The target is a STAS domain-containing protein from Bacillaceae, or possibly one domain of it.

Target sequence: MGKLYDITLQDEKDTVYVKVSGFIKEEDAKVYLSEFQTMVNTINPSSYKLIVDAREQEPVEKKVMGDIIAVLNLYLRAKFKKLVIVNPNSEILKKQVENCVKEVNFKGTFVGSLEEAYNL

Starting minibinder sequence: NKEEEELAKKTMQEVLAYYKARNARKGMDDEEKLDFLKNYFSAYNVEEFKRIRRVGQEKFGDEVKQFEKLFDKVLEELKANQ

The predicted pose of the binder on its target:
Amino acid sequence: MGKLYDITLQDEKDTVYVKVSGFIKEEDAKVYLSEFQTMVNTINPSSYKLIVDAREQEPVEKKVMGDIIAVLNLYLRAKFKKLVIVNPNSEILKKQVENCVKEVNFKGTFVGSLEEAYNL
Amino acid sequence: NKEEEELAKKTMQEVLAYYKARNARKGMDDEEKLDFLKNYFSAYNVEEFKRIRRVGQEKFGDEVKQFEKLFDKVLEELKANQ
Repeated sequence: MGKLYDITLQDEKDTVYVKVSGFIKEEDAKVYLSEFQTMVNTINPSSYKLIVDAREQEPVEKKVMGDIIAVLNLYLRAKFKKLVIVNPNSEILKKQVENCVKEVNFKGTFVGSLEEAYNL
Repeated sequence: NKEEEELAKKTMQEVLAYYKARNARKGMDDEEKLDFLKNYFSAYNVEEFKRIRRVGQEKFGDEVKQFEKLFDKVLEELKANQ
């Protein structure tokens, strides 16, 4: 509780579940990038679905936008079996992510609920 | 259209909610308020910002009035980056 992000390896579902909550600052994004990469190094990502649950994430500051781009690129390069993002509830963050998606030419699937994400 | 108007309303409502939460913890001066607004509105183009500003003034006038001059500066920055 109070955690900005949580990375959970759900082996029984062949799923990496990431939940992001609250206000992510630049330093938080950089730590997340490192922790995510460390976790990815312990598995074969092509055997796993990645679900990133952004529903409770707040909008970020402008200086964090480059880190969002880096995170999206990391998700693509890791080559997960499926790459699913659960849409933010925040309209501002949704807009921020849309801009980053366009810049990266991001190919992940966006869904409206966690249930949809698990059913893909 | 009606969907764009509702989205603009929700967007300004979010900005105001985040402002209130942060300002209650520690009061912001005008420079801090401007940085706050620039961070959130930088994701929008000029036309989108003008819509959000207008709808915000219509729906939340008293709360938005304090930002009137700061919105002019946000608009100037968005125009410079476009």

All structures and all effects of sequence changes described here came from computational prediction, not measurement.

The first step was N39E, in the binder's second helix. As far as binding the target goes, it was predicted to be detrimental. Asn39 had rested against the target's Glu61 and hydrogen-bonded to the backbone of its Lys62. Glutamate still touched Glu61, but lost the hydrogen bond and brought a like charge close by. The longer side chain may have been poorly placed to reach that backbone.

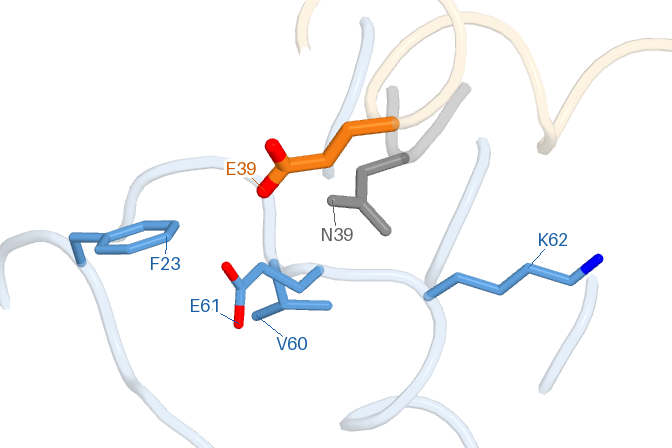
N39E beside the target's Glu61 and Lys62, with the old side chain in gray, the new one in orange and the target's residues in blue. Here and below, any dashes link polar atoms that lie close in one sampled model; the text counts only contacts that most of the models share.

The next step was S42K, in the same helix. With this replacement, predicted binding was severely compromised. Ser42 had lain against the target's Lys62, whereas the variant could not be placed on the target with confidence. Crowding or repulsion between the lysines is plausible, though no reliable structure was available to show either.

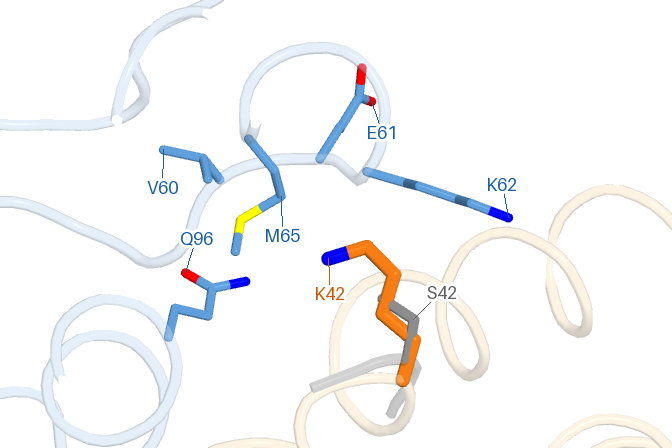
S42K with the target's Glu61, Lys62, Met65 and Gln96.

For the K10L variant, the prediction was that it bound the target about as well as the running best. Lys10, in the first helix, had leaned on the target's Glu91, and leucine only grazed it. Giving up the positive charge and much of the contact made little difference, suggesting that this position contributed little. The starting design remained the running best.

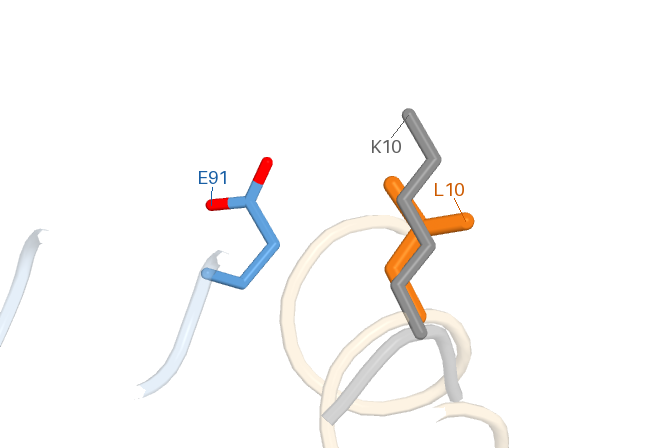
K10L beside the target's Glu91.

The predicted verdict on L7Y/E14Y/N39Q was much worse binding. In the first helix, Leu7 had touched the target's Glu91, while Glu14 had hydrogen-bonded to Ser90 and to the backbone of Glu91 and Ile92. A tyrosine would struggle to reproduce that network, and Asn39's backbone hydrogen bond was also at stake. However, the variant had no dependable binding geometry, and this step could not separate the replacements.

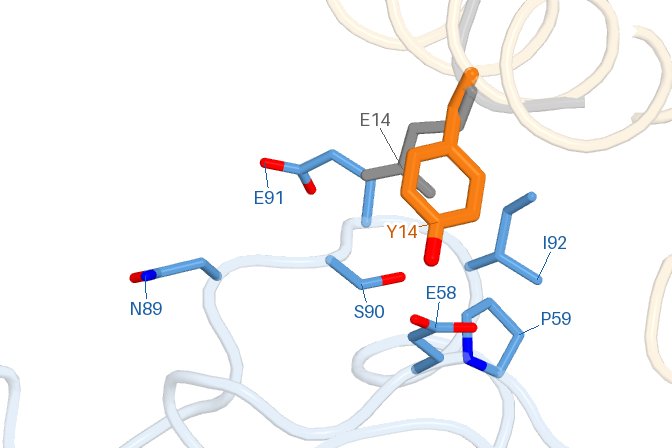
E14Y near the target's Ser90, Glu91 and Ile92, with the variant laid onto the earlier design's pose.

L7Y/R22P/A43K left the design a far weaker binder in the prediction. Besides altering Leu7, it removed Arg22, which had lain on the target's Phe23, and Ala43, which had sat against Gln96 with its backbone hydrogen-bonded to Asn99. Proline tends to disrupt helices, and lysine would put a long, positive side chain near the target's Lys95. Either could have contributed, but the placement was too uncertain to tell.

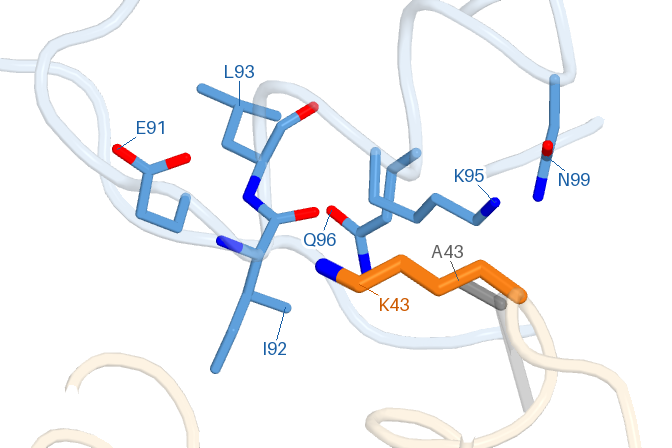
A43K near the target's Lys95, Gln96 and Asn99, with the variant laid onto the earlier design's pose.

Upon A43L alone, the complex was expected to form less readily. Leucine, in the second helix, touched the target's Lys95, Gln96 and Asn99, but the backbone hydrogen bond to Asn99 disappeared. Elsewhere, the binder's Arg22 gained a salt bridge to Glu58, and its Asn39 a hydrogen bond to the backbone of Val60. These additions did not compensate, perhaps because the larger side chain disturbed the close approach of the helices.

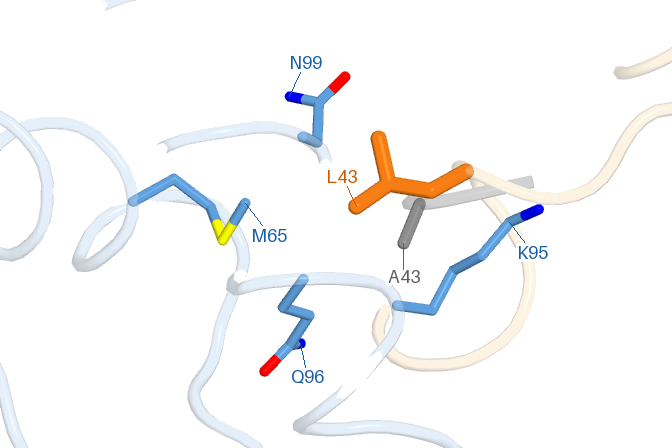
A43L with the target's Met65, Lys95, Gln96 and Asn99.

For binding to the target, N39D was predicted to be strongly beneficial, and it became the running best. Aspartate kept asparagine's contact with the target's Glu61 and its hydrogen bond to the Lys62 backbone, despite placing a negative charge near Glu61. The contacts alone did not explain so large a gain. One inference is that a carboxylate accepts a backbone hydrogen bond particularly well, provided it sits on a side chain as short as asparagine's. That would also fit the earlier result with glutamate.

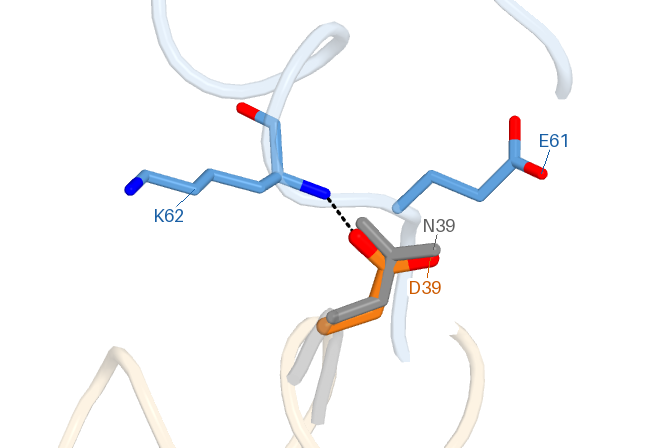
N39D beside the target's Glu61 and Lys62.

When L7M/R25K/Y44K was made on this new background, modelled binding was badly compromised. Leu7 had contacted the target's Glu91 and the loop residue Tyr44 had rested on Lys95, while Arg25, in another loop, had no lasting contact. No trustworthy complex emerged. Exchanging a ring for a positive charge beside Lys95 was a reasonable suspect, but was not tested alone.

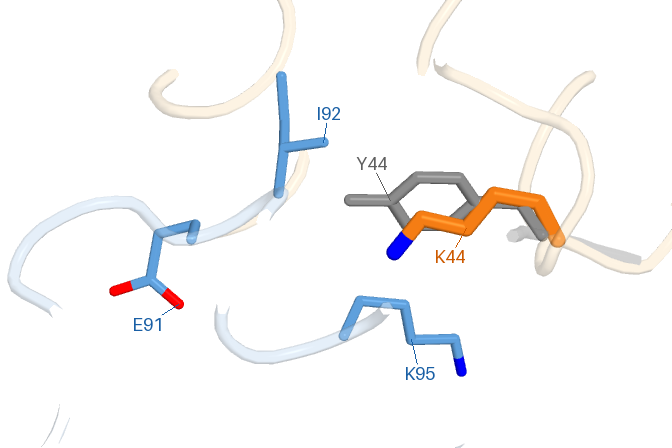
Y44K near the target's Glu91, Ile92 and Lys95, with the variant laid onto the earlier design's pose.

The T11V/Y18E/D39E variant was computed to bind worse than the running best. Val11 touched the target's Ile92 as threonine had, and Glu39 retained the Glu61 contact and the Lys62 backbone hydrogen bond. The clearest change was in the first helix, where Tyr18 had covered the target's Glu58 and Pro59 and glutamate made no stable contact. The binder's Arg22 also left Phe23. Losing the ring probably mattered, although lengthening residue 39 may have shared the blame.

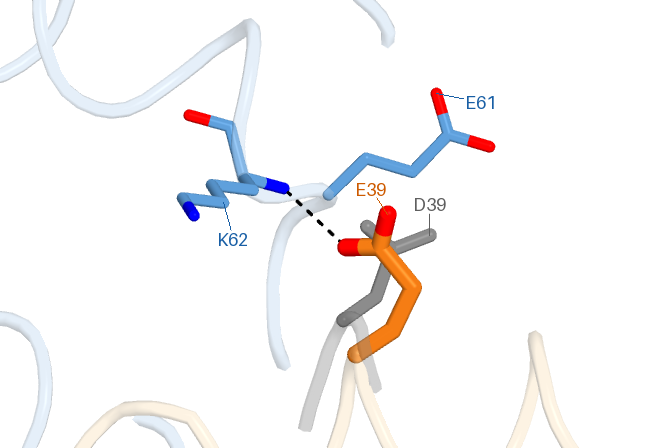
D39E beside the target's Glu61 and Lys62.

For A43S, the computed verdict was a steep decline in binding. Like alanine in the running best, serine touched the target's Lys95 and Gln96 and kept the backbone hydrogen bond to Asn99. The binder's Tyr18 even gained a contact with Ile92, so the contacts did not account for the loss. Serine's polarity and lower helix propensity might have. Together with the leucine result, this suggested a site that needed a side chain both small and nonpolar.

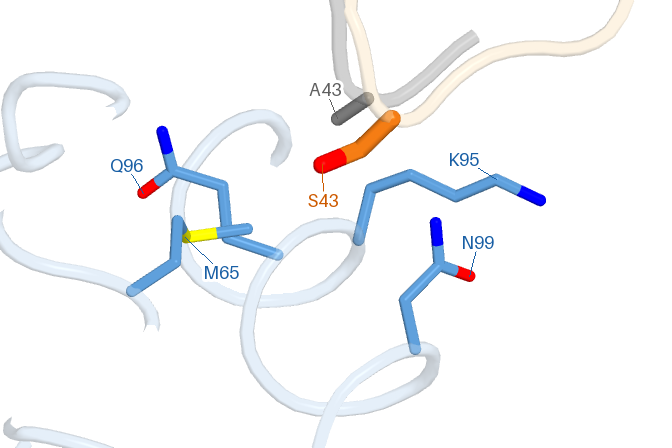
A43S with the target's Met65, Lys95, Gln96 and Asn99.

L7Y on its own made the design a much weaker predicted binder. Tyrosine lay against the target's Glu91 just as leucine had, so no lost contact explained the result. The bulkier ring may have fitted poorly here. This replacement could therefore have contributed to both earlier combinations containing it, which limits what they said about their other members.

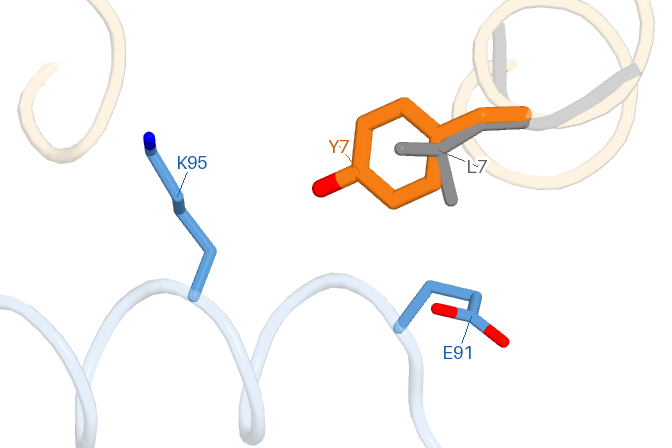
L7Y with the target's Glu91 and Lys95.

With D39Q, the complex was predicted to form far less readily. Glutamine removed the like charge beside the target's Glu61 while preserving both that contact and the hydrogen bond to the Lys62 backbone. Relieving the apparent repulsion thus brought no net benefit. Across the residues tried here, the likeliest reading was that a short reach mattered, and that a negative charge helped at that length.

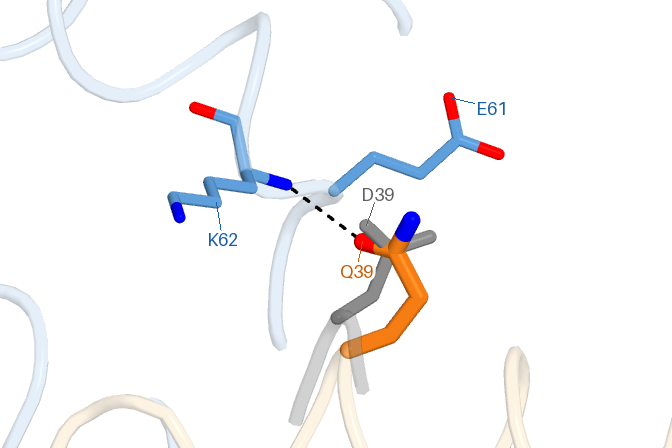
D39Q beside the target's Glu61 and Lys62.

In terms of predicted binding, S42E was highly detrimental. Ser42 only brushed the target's Lys62 in the running best, whereas glutamate packed against it and formed a salt bridge. The contacts looked better and so offered no explanation. Since lysine had also fared badly here, the position may have been intolerant of long, charged side chains of either sign.

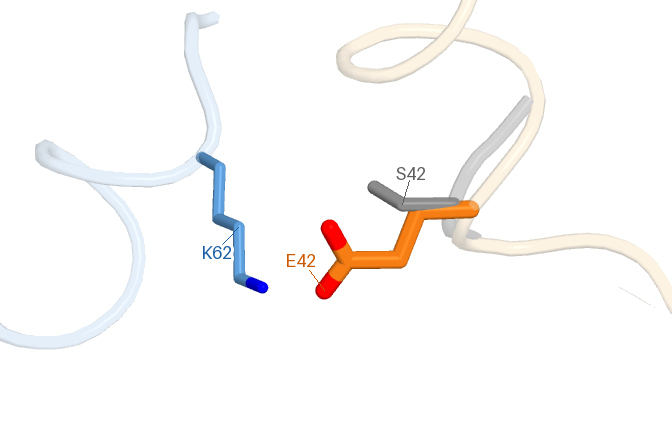
S42E beside the target's Lys62.

Once L7R/Y18A/Y44K was introduced, binding was expected to be greatly compromised. Arginine replaced the leucine beside the target's Glu91, alanine removed the ring over Glu58 and Pro59, and lysine replaced the ring against Lys95. The variant's position on the target was unresolved. The result was consistent with a need for these aromatic contacts, without isolating any one replacement.

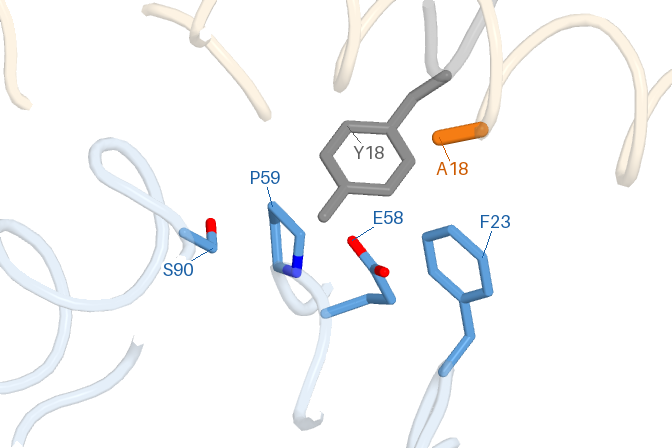
Y18A with the target's Phe23, Glu58, Pro59 and Ser90.

The E48R variant bound the target far worse, according to the prediction. Glu48, in the binder's third helix, had formed a salt bridge with the target's Lys95, and after the charge reversal no convincing bound arrangement was found. Because this was a lone replacement, it pointed directly to position 48, probably through exchanging attraction to Lys95 for repulsion.

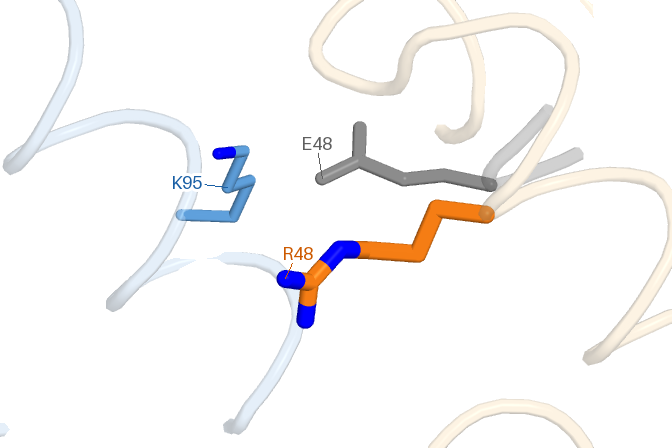
E48R beside the target's Lys95.

The verdict on V15I was that predicted binding held about steady. Val15, in the first helix, had scarcely reached the target's Ile92, and the slightly larger isoleucine packed against it. The added hydrophobic contact brought no clear advantage, so the design carrying only N39D stayed the running best.

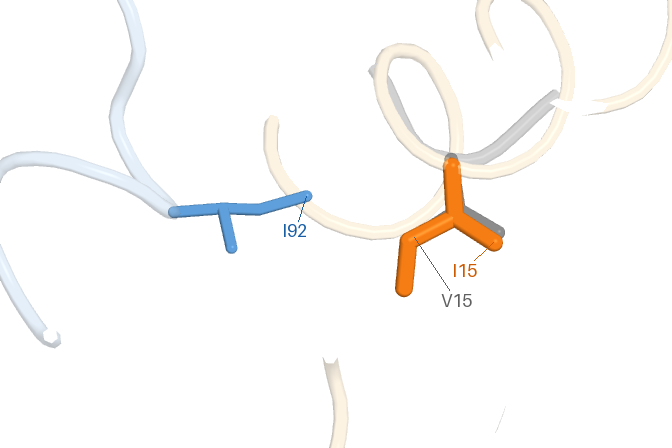
V15I beside the target's Ile92.

Y40M left the design a stronger predicted binder and was carried forward with N39D. Methionine, in the second helix, contacted the target's Pro59 and Ile92 as tyrosine had, while the binder's Glu14 lost its packing against Ile92. With no new partner to explain the gain, a flexible, nonpolar chain may simply have fitted these hydrophobic residues better than a rigid ring bearing a hydroxyl.

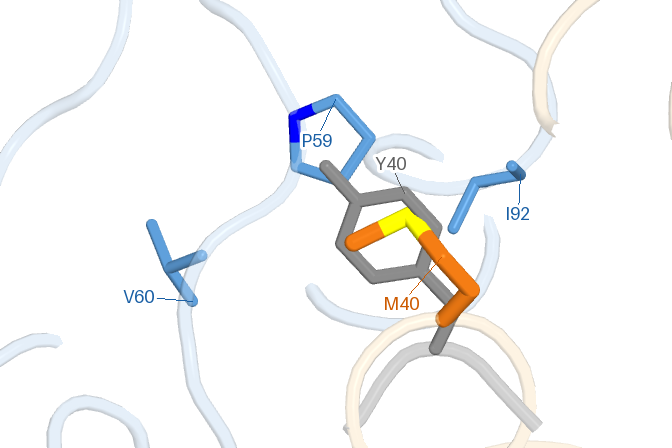
Y40M with the target's Pro59, Val60 and Ile92.

Upon A21F/R22F/Y44F, the modelled complex formed more readily, and the variant became the running best. In the first helix, Phe21 reached the target's Phe23, which alanine had not steadily contacted. Phe22 stayed on Phe23 but gave up arginine's salt bridge to Glu58, and Phe44 kept tyrosine's contact with Lys95. The binder's Tyr18 gained packing on Phe23 and hydrogen bonds to Glu58 and Ser90, while its Thr11 and Ser42 lost touch with Ile92 and Lys62, respectively. An aromatic cluster around Phe23 was a plausible source of the gain, though no replacement could be credited individually.

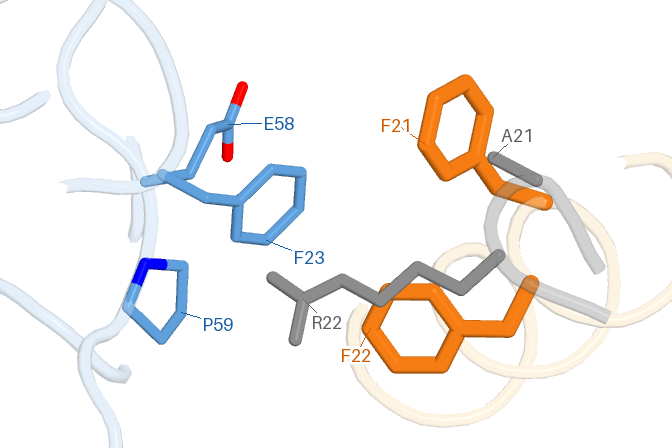
R22F and A21F with the target's Phe23, Glu58 and Pro59.

The best design overall carried A21F/R22F/N39D/Y40M/Y44F. It was predicted to bind far better than the starting design, with a confidently modelled interface.

Final sequence: NKEEEELAKKTMQEVLAYYKFFNARKGMDDEEKLDFLKDMFSAFNVEEFKRIRRVGQEKFGDEVKQFEKLFDKVLEELKANQ

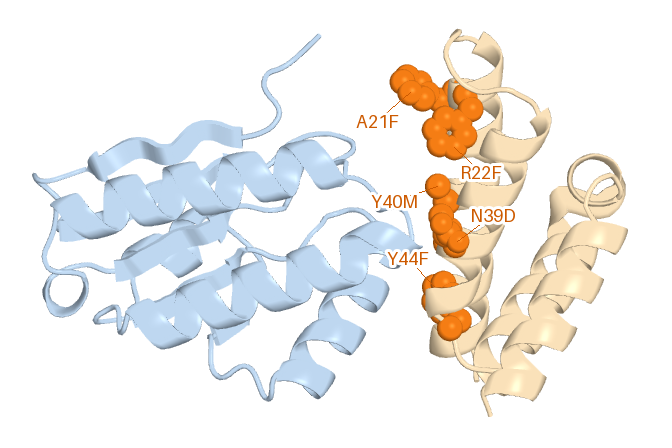
The whole final complex, with the target in pale blue, the binder in pale orange and the side chains that differ from the start as orange spheres.

For this target, the predictions favor nonpolar and aromatic cover over Phe23, Pro59 and Ile92, combined with closely fitted polar contacts. The binder's Tyr18, Phe21, Phe22 and Phe36 surrounded the target's Phe23, and Met40 lay on Pro59 and Ile92. The best-supported single choices are that methionine and a short, acidic Asp39 at the backbone of the target's Lys62. Along the target's helix, the predictions favor alanine at binder position 43 by Gln96 and Asn99, and an acid at 48 for Lys95. They are also consistent with keeping a ring at 44 against Lys95, and Glu14 bonded to Ser90 and the Glu91 backbone, though neither position was changed alone.

The predictions disfavor tyrosine at binder position 7, longer side chains at 39, long charged ones at 42, leucine or serine at 43, and a positive charge at 48. Positions 10 and 15 tolerated the replacements tried. An extra contact or salt bridge did not reliably improve predicted binding, and side-chain length and fit appeared to matter at least as much.